The starting design, a 94-residue helical minibinder, sat with its third and fourth helices and their connecting loop against strands and nearby loops of the target, a homeodomain-like domain-containing protein from an unclassified Rhizobium. Structures and outcomes alike were computed: binding effects were predicted by assessing modelled interfaces, and nothing was measured.

Target sequence: MTSGEHPSDRVWLTPLLNRIANVAGEEAAIALGRARPGERVYIPEQVTADHWLAQVVGLEAAEKIAAAYGSMKIEIPQAIAGDKRRRAAAIADLIEKGYSTNEIVRTLGVSQNTVAEHRRRRPPADPQLKLL

Starting binder sequence: SGKTAEELVDEVARVVAAEIAASEDEDGKRVLIRQLARKIEAIRENAGVFASEREYEEHLEFVVETAEIAFEQGEPLTEVARMLRNSLARALSQ

This is the structural model for those sequences.
Amino acid sequence: MTSGEHPSDRVWLTPLLNRIANVAGEEAAIALGRARPGERVYIPEQVTADHWLAQVVGLEAAEKIAAAYGSMKIEIPQAIAGDKRRRAAAIADLIEKGYSTNEIVRTLGVSQNTVAEHRRRRPPADPQLKLL
Amino acid sequence: SGKTAEELVDEVARVVAAEIAASEDEDGKRVLIRQLARKIEAIRENAGVFASEREYEEHLEFVVETAEIAFEQGEPLTEVARMLRNSLARALSQ
Repeated sequence: MTSGEHPSDRVWLTPLLNRIANVAGEEAAIALGRARPGERVYIPEQVTADHWLAQVVGLEAAEKIAAAYGSMKIEIPQAIAGDKRRRAAAIADLIEKGYSTNEIVRTLGVSQNTVAEHRRRRPPADPQLKLL
Repeated sequence: SGKTAEELVDEVARVVAAEIAASEDEDGKRVLIRQLARKIEAIRENAGVFASEREYEEHLEFVVETAEIAFEQGEPLTEVARMLRNSLARALSQ
């Protein structure tokens, strides 16, 4: 089992979702985090195609998750970005990439006020803005 | 006295699983699942597996919660029973 840090870790994912992405793919980790935010769930040793996990992430990904987490309960993070440092970095990154406030709110599970607070800061590293 | 802890766990699991299968409501089944987890872990405590009362209580809380979550999400009783038996095997192997 790998440690809590991995070279391929995505800065905007929580540690658990990064481990799931490393085991079963990024798409599976995101799907799981969106389907069951904040829930504690049980992962069976063997997953059938009709199991909720397989319906959410697909059977192949579900089997990989079961191989890593079978007979365990896991806590799905409330949002894809799990702590304040990761959330702040994710907000800043998505703002820089031109995402709308609503897109950021939906993607990260943060409030409109939180995004607005990040936007109020003037980026000093944007040389394309002319001072007025 | 002539039964191993594992034989006692198996006997308790069979009896309580039959009671769970016979129960007509979900609240009744939930109570019996908690009772099964507590009975199994009491067997482990009596076998001297835990280093302290605190370790026993923490393990019990973990096992009960895990069994409840598995039941609430619709896992078959055979999966819940298997999890409880595996918890005993892991505790004894440490």

At the centre lay the target's Tyr42, surrounded by binder residues Thr66, Ile69, Ala70, Gln73, Glu75, Glu79 and Met83. On one flank, binder Glu65 formed salt bridges with the target's Arg40 and Lys73; on the other, binder Arg82 paired with the target's Glu45. Each design carried two binder mutations and was compared with the reference, the best design so far, initially the starting one.

The first design changed Ile69 to Leu and Glu75 to Arg. Ile69, in helix 3, had packed against target Arg40, Val41, Tyr42 and Lys73, while Glu75, in the loop, had touched target Tyr42 and hydrogen-bonded to His51. Once these mutations were made, the predicted interaction was undermined. No reliable pose emerged. Arginine cannot accept a hydrogen bond as glutamate does, and leucine branches differently from isoleucine, so either could have been responsible.

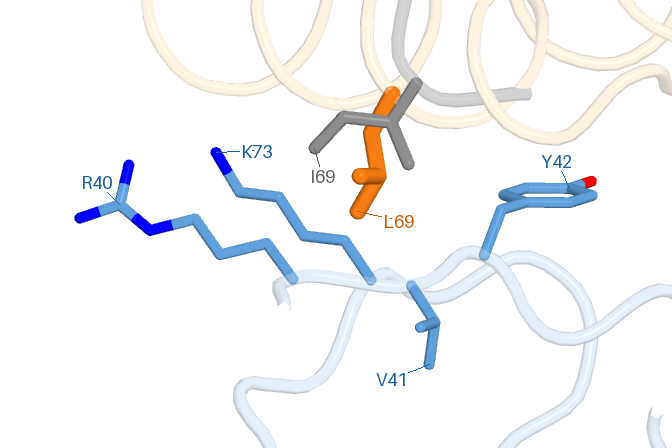
Ile69 to Leu, overlaid on the reference pose with target Arg40, Val41, Tyr42 and Lys73; old side chains are gray, new ones orange and target residues blue. The close-ups each come from a single predicted structure, whose polar contacts are dashed; the description keeps to bonds found in a majority of the models.

Next came Glu75 to Asp and Glu79 to Asp. Glu79, in helix 4, had hydrogen-bonded to target Tyr42 and the Glu45 backbone, and packed against Tyr42 and Pro44. The modelled interaction lost strength against the reference, and the binder's position became uncertain. Both charges were retained on side chains one carbon shorter, suggesting that reach mattered.

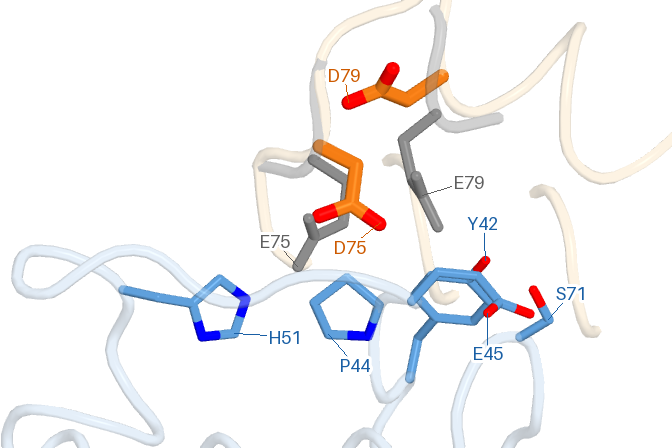
Glu75 to Asp and Glu79 to Asp, overlaid on the reference pose with target Tyr42, Pro44, Glu45 and His51.

Glu75 to Asp was then paired with Glu65 to Tyr, at the helix 3 position bridging target Arg40 and Lys73. Our calculations indicated that the pair disfavored complex formation. They gave no dependable pose, and a neutral ring could not have supplied those salt bridges.

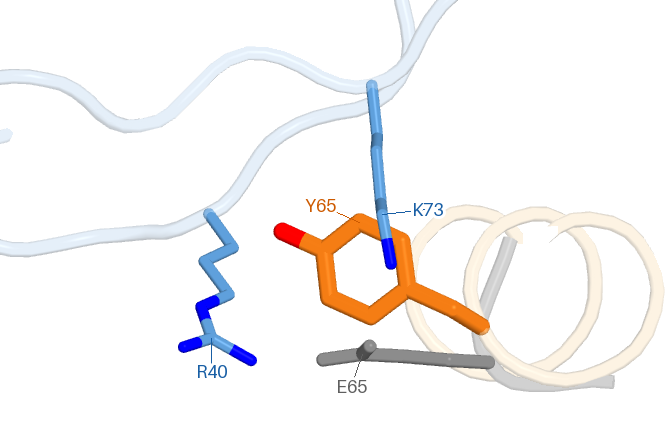
Glu65 to Tyr, overlaid on the reference pose with target Arg40 and Lys73.

Another design took Glu75 to Tyr and Glu79 to Trp, replacing both acids beside target Tyr42. Predicted recognition was poorer than in the reference. The binder found no clear placement, perhaps because bulky rings could not reproduce the glutamates' hydrogen bonds.

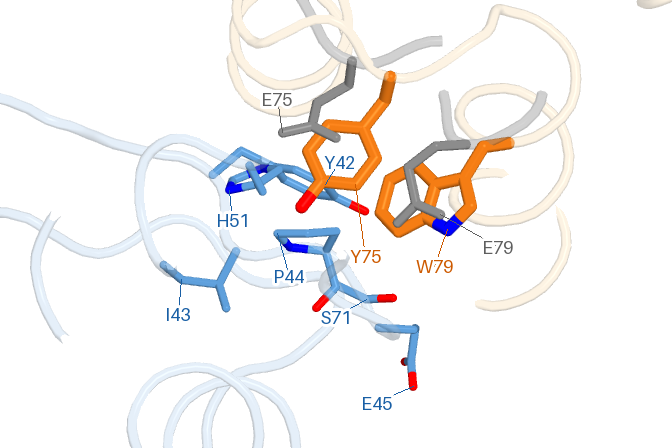
Glu75 to Tyr and Glu79 to Trp, overlaid on the reference pose with target Tyr42, Pro44, Glu45 and His51.

We then looked at Gln73 to Ser with Glu75 to Lys. Binder Gln73, in helix 3, had packed against target Tyr42 and hydrogen-bonded to its backbone. The predicted call was reduced binding, with the pose unresolved. Serine was probably too short to reach that backbone, and lysine reversed the loop residue's charge.

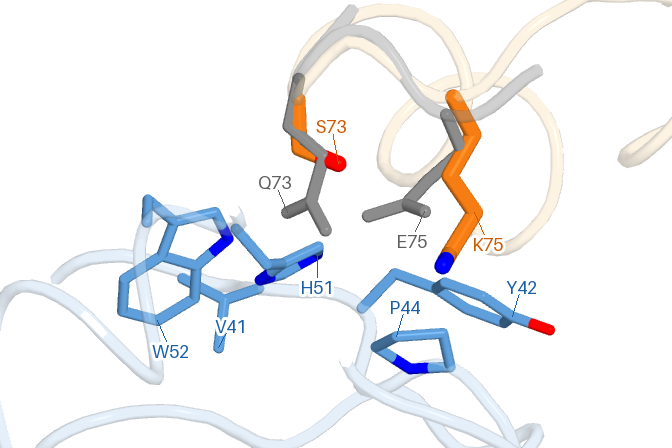
Gln73 to Ser and Glu75 to Lys, overlaid on the reference pose with target Val41, Tyr42, His51 and Trp52.

Phe62 to Tyr accompanied Glu75 to Met. Phe62, in helix 3, had rested against target Lys73. It seemed from the modelling that this variant bound less strongly than the reference. No trustworthy pose remained. Methionine offers length without a carboxylate, which may have mattered more than tyrosine's added hydroxyl.

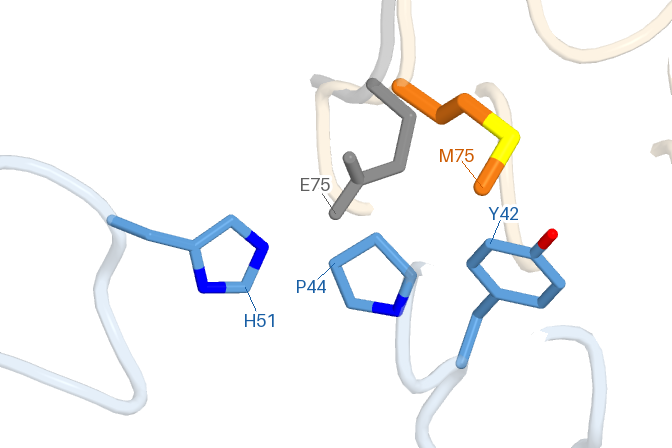
Glu75 to Met, overlaid on the reference pose with target Tyr42, Pro44 and His51.

The next design combined Glu75 to Gln with Glu79 to Tyr, at the hydrogen-bond partners of target His51 and Tyr42. With these in place, the computed interaction was weakened and the placement was unreliable. Glutamine preserves glutamate's shape, so the loss could reflect a need for charge, or simply the ring at 79.

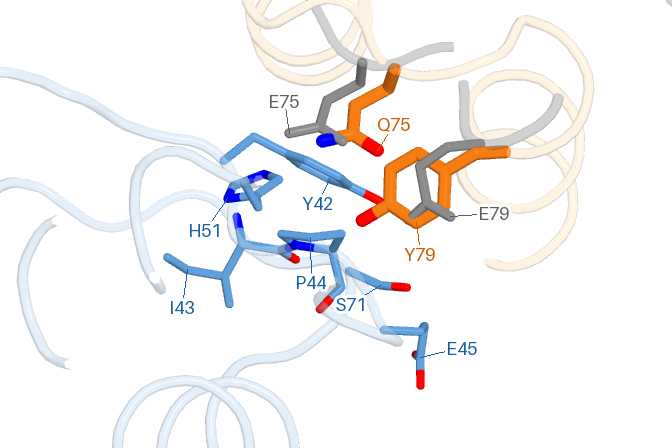
Glu75 to Gln and Glu79 to Tyr, overlaid on the reference pose with target Tyr42, Pro44, Glu45 and His51.

Glu65 to Ser and Glu75 to Leu replaced the acids facing target Arg40, Lys73 and His51. The predicted interaction lost strength, and no pose was well defined. Every design so far had altered Glu75, making its loss a plausible common cause, although it was never changed alone.

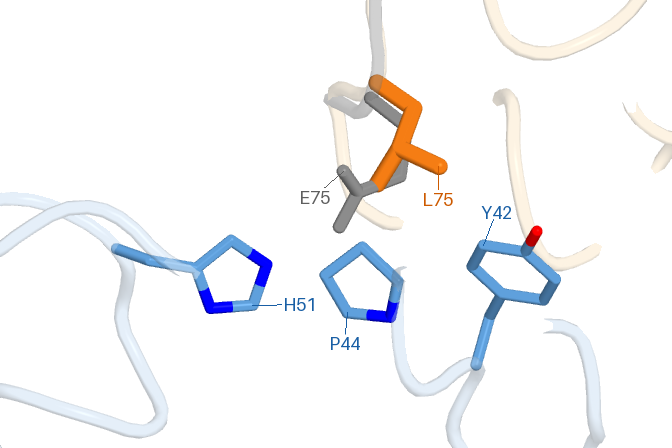
Glu75 to Leu, overlaid on the reference pose with target Tyr42, Pro44 and His51.

Then came Glu55 to Ala and Phe62 to Asn, both in helix 3. Glu55 had no lasting target contact, whereas Phe62 lay against target Lys73. Our calculations indicated that the pair greatly favored complex formation. Ala55 made no steady contact either, but Asn62 hydrogen-bonded to Lys73. An amide oxygen suits a lysine's charged tip, a plausible explanation, though helix-favoring alanine may also have contributed. This design became the reference, and both mutations were carried forward.

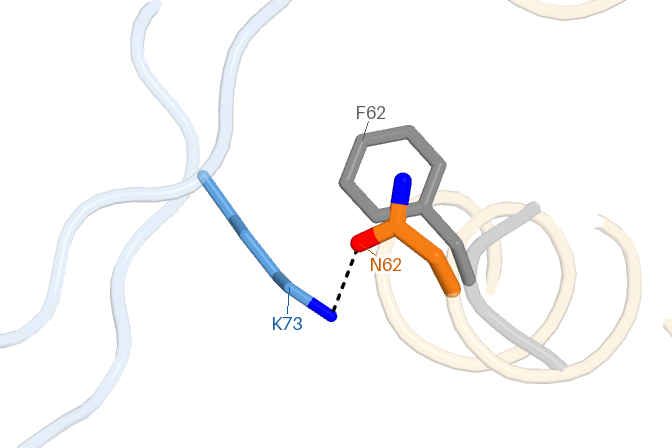
Phe62 to Asn, with target Lys73.

On this background, Gln73 to Asp was combined with Glu75 to Ala. Here binder Gln73 touched target Trp52 as well as Tyr42, and Glu75 still bonded to His51. Predicted recognition was far poorer than in the reference, without a credible pose. Shortening both side chains probably removed two neighboring polar anchors.

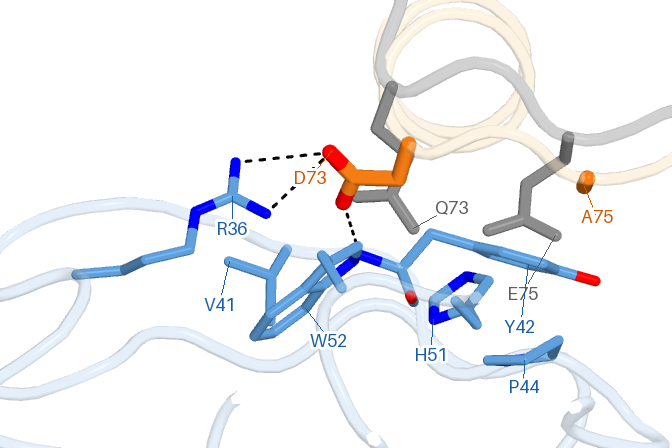
Gln73 to Asp and Glu75 to Ala, with target Tyr42, His51 and Trp52.

We next examined Thr66 to Ser and Arg90 to Val. Thr66, in helix 3, had packed against target Tyr42 and Lys73; Arg90, in helix 4, had only grazed target Gly70 and Ser71. The predicted call was sharply reduced binding. Ser66 merely brushed its partners and Val90 had no steady contact, although binder Arg82 gained a hydrogen bond to target Ser71. Threonine's methyl group may have filled useful space, but the loss of arginine could also have counted.

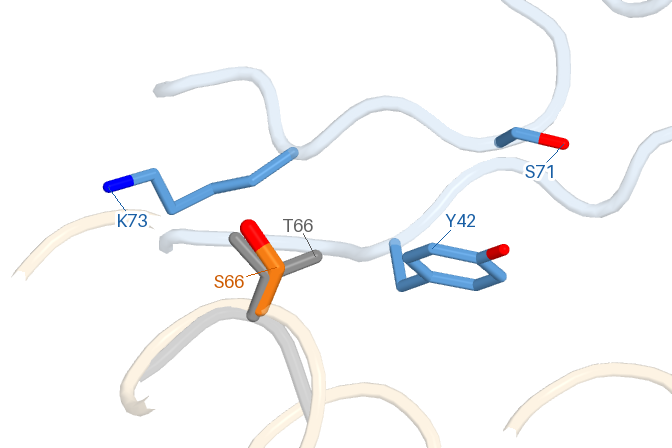
Thr66 to Ser, with target Tyr42, Ser71 and Lys73.

Glu79 to Leu and Met83 to Lys altered helix 4, where Glu79 bonded to target Tyr42 and Glu45, and Met83 packed against Tyr42 and Ser71. The variant appeared, by prediction, to bind far less strongly. Its placement was uncertain, plausibly because a hydrogen-bonding position became nonpolar while a packing position became charged.

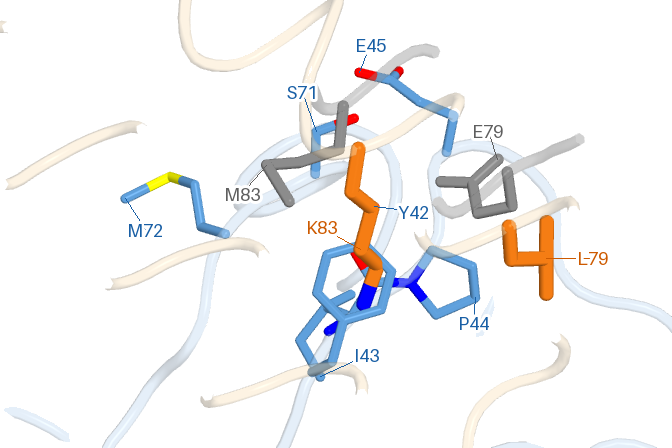
Glu79 to Leu and Met83 to Lys, overlaid on the reference pose with target Tyr42, Pro44, Glu45 and Ser71.

Ala70 to Arg came with Glu75 to Tyr. Both original residues, Ala70 from helix 3, had touched target Tyr42. Once they were replaced, the modelled interaction was severely undermined. No convincing pose survived; arginine may have crowded the close approach, and the carboxylate facing target His51 was gone again.

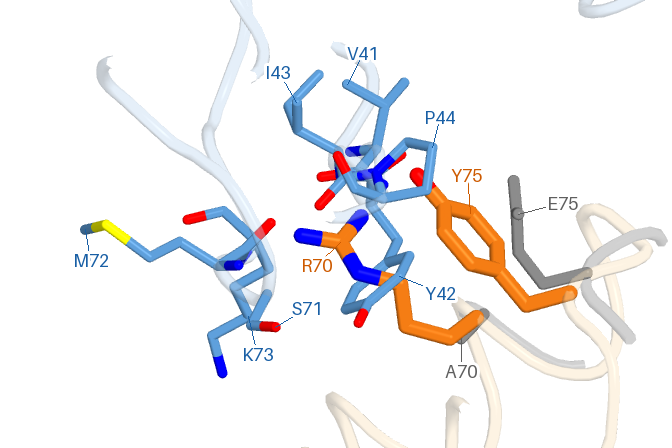
Ala70 to Arg and Glu75 to Tyr, overlaid on the reference pose with target Tyr42, Pro44 and Lys73.

Asn62 to Asp and Ala70 to Tyr changed the hydrogen-bond partner of target Lys73 and the methyl against Tyr42. The predicted interaction lost much of its strength, and the pose was indeterminate. Aspartate could in principle pair with lysine, making the large ring the likelier, though unproven, cause.

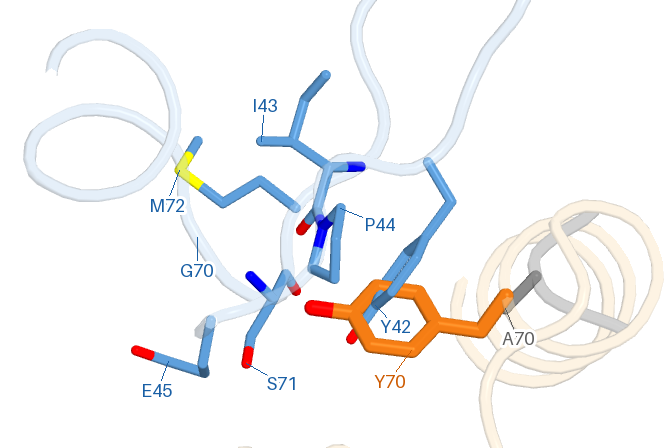
Ala70 to Tyr, overlaid on the reference pose with target Tyr42, Ile43, Ser71 and Met72.

Glu65 to Asp and Ile69 to Ala shortened two residues that both contacted target Arg40 and Lys73. Our calculations indicated that this disfavored complex formation. Asp65 kept the Arg40 salt bridge but only packed against Lys73, while Ala69 made glancing contact with Arg40, Val41 and Tyr42. Lost reach and thinner packing probably shared the cost.

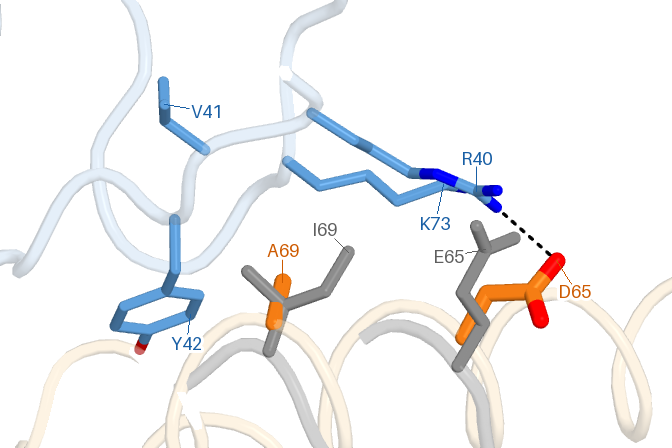
Glu65 to Asp and Ile69 to Ala, with target Arg40, Val41, Tyr42 and Lys73.

Glu65 to Asp was also tried with Ala70 to Phe, at the position lying against target Tyr42. Computed recognition was much poorer than in the reference, with no secure pose. Because Asp65 had allowed a pose in the preceding design, crowding by phenylalanine was the stronger suspect.

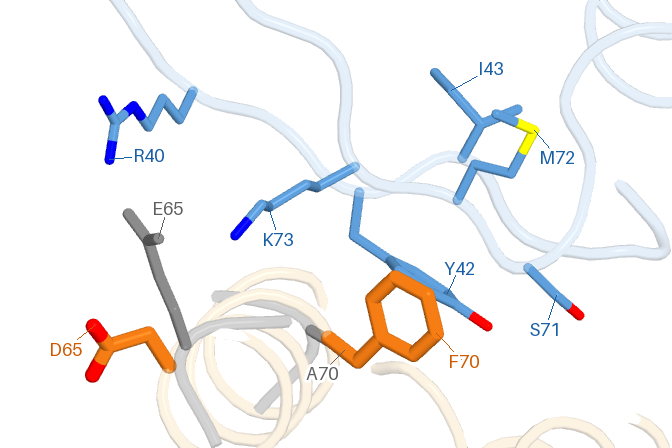
Glu65 to Asp and Ala70 to Phe, overlaid on the reference pose with target Arg40, Tyr42 and Lys73.

We turned to Glu79 to His and Met83 to Pro, replacing the two helix 4 contacts with target Tyr42. The predicted call was greatly reduced binding, and the binder could not be placed reliably. Proline may have distorted the helix, while histidine could hardly copy glutamate's bonding geometry.

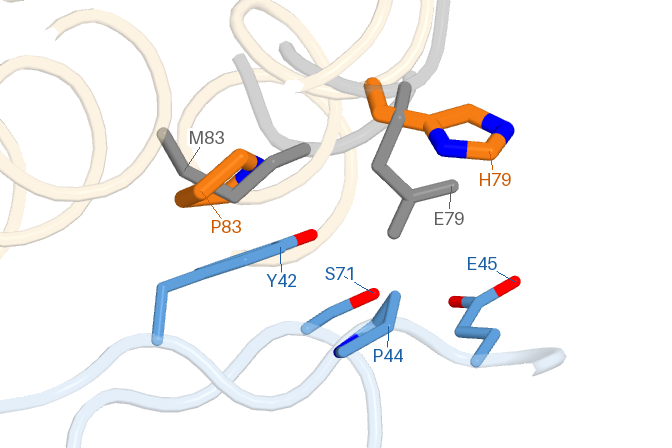
Glu79 to His and Met83 to Pro, with target Tyr42, Pro44, Glu45 and Ser71.

Ala70 to Ser and Glu79 to Asp made small changes to two residues touching target Tyr42. The modelling suggested far weaker binding than the reference and left the pose in doubt. Bulk could hardly explain this result; a hydroxyl at a nonpolar contact, or an acid falling short of its partners, might.

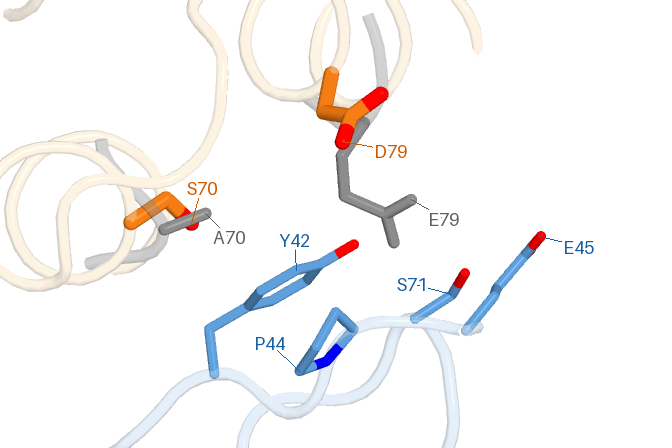
Ala70 to Ser and Glu79 to Asp, with target Tyr42, Pro44, Glu45 and Ser71.

Lys39 to Gln and Glu41 to Arg lay in the binder's helix 2, where neither original residue steadily contacted the target. Once these mutations were made, the predicted interaction was greatly strengthened. The new side chains also stayed clear, but binder Glu79, Arg82 and Arg90 gained packing against target Glu45, Gln46 and Met72, respectively. The contacts do not reveal how such remote changes acted, or which mattered. This design became the reference.

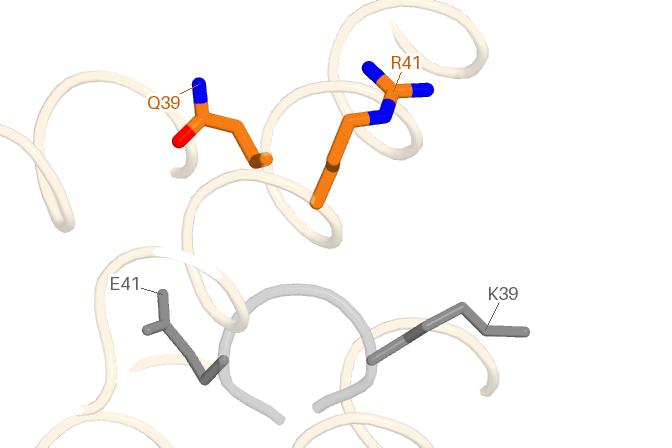
Lys39 to Gln and Glu41 to Arg, with the old binder overlaid on the new pose and no target residue near enough to draw.

That design was the best overall, with a confidently modelled interface and predicted binding far better than the start. It carried Lys39 to Gln, Glu41 to Arg, Glu55 to Ala and Phe62 to Asn.

Final binder sequence: SGKTAEELVDEVARVVAAEIAASEDEDGKRVLIRQLARQIRAIRENAGVFASERAYEEHLENVVETAEIAFEQGEPLTEVARMLRNSLARALSQ

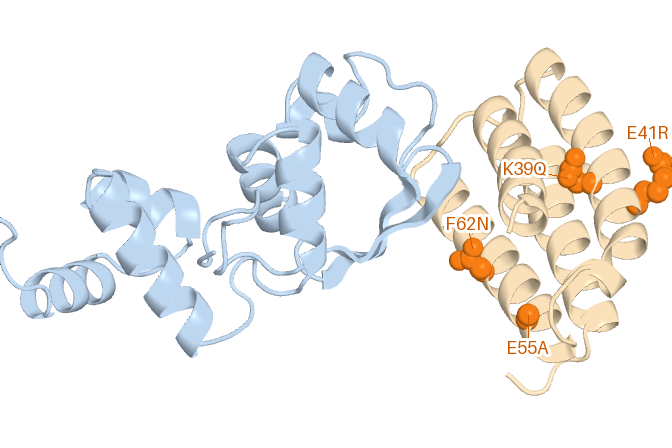
The final complex, with the target pale blue, the binder pale orange and side chains differing from the start as orange spheres.

The predictions favor a binder that closely surrounds the target's Tyr42. Binder Thr66, Ile69 and Met83 supply packing, and position 70 appears to need something small and nonpolar, like alanine. Long polar side chains hold the rim: Gln73 reaches the Tyr42 backbone, Glu75 reaches target His51, and Glu79 bonds to Tyr42 and the Glu45 backbone. The target's basic flank, Arg40 and Lys73, suits a full-length glutamate at binder position 65 and a hydrogen-bond acceptor such as asparagine at 62. On the other flank, binder Arg82, Asn86 and Arg90 engage the target's Glu45, Gln46, Ser71 and Met72.

The predictions argue against replacing Glu75 or Glu79, even with aspartate, against bulk or polarity at 70, and against trimming the packing residues. Because all mutations came in pairs, these preferences remain inferences. Both predicted gains left the residues around the target's Tyr42 intact and changed only the interface's edge or positions beyond it.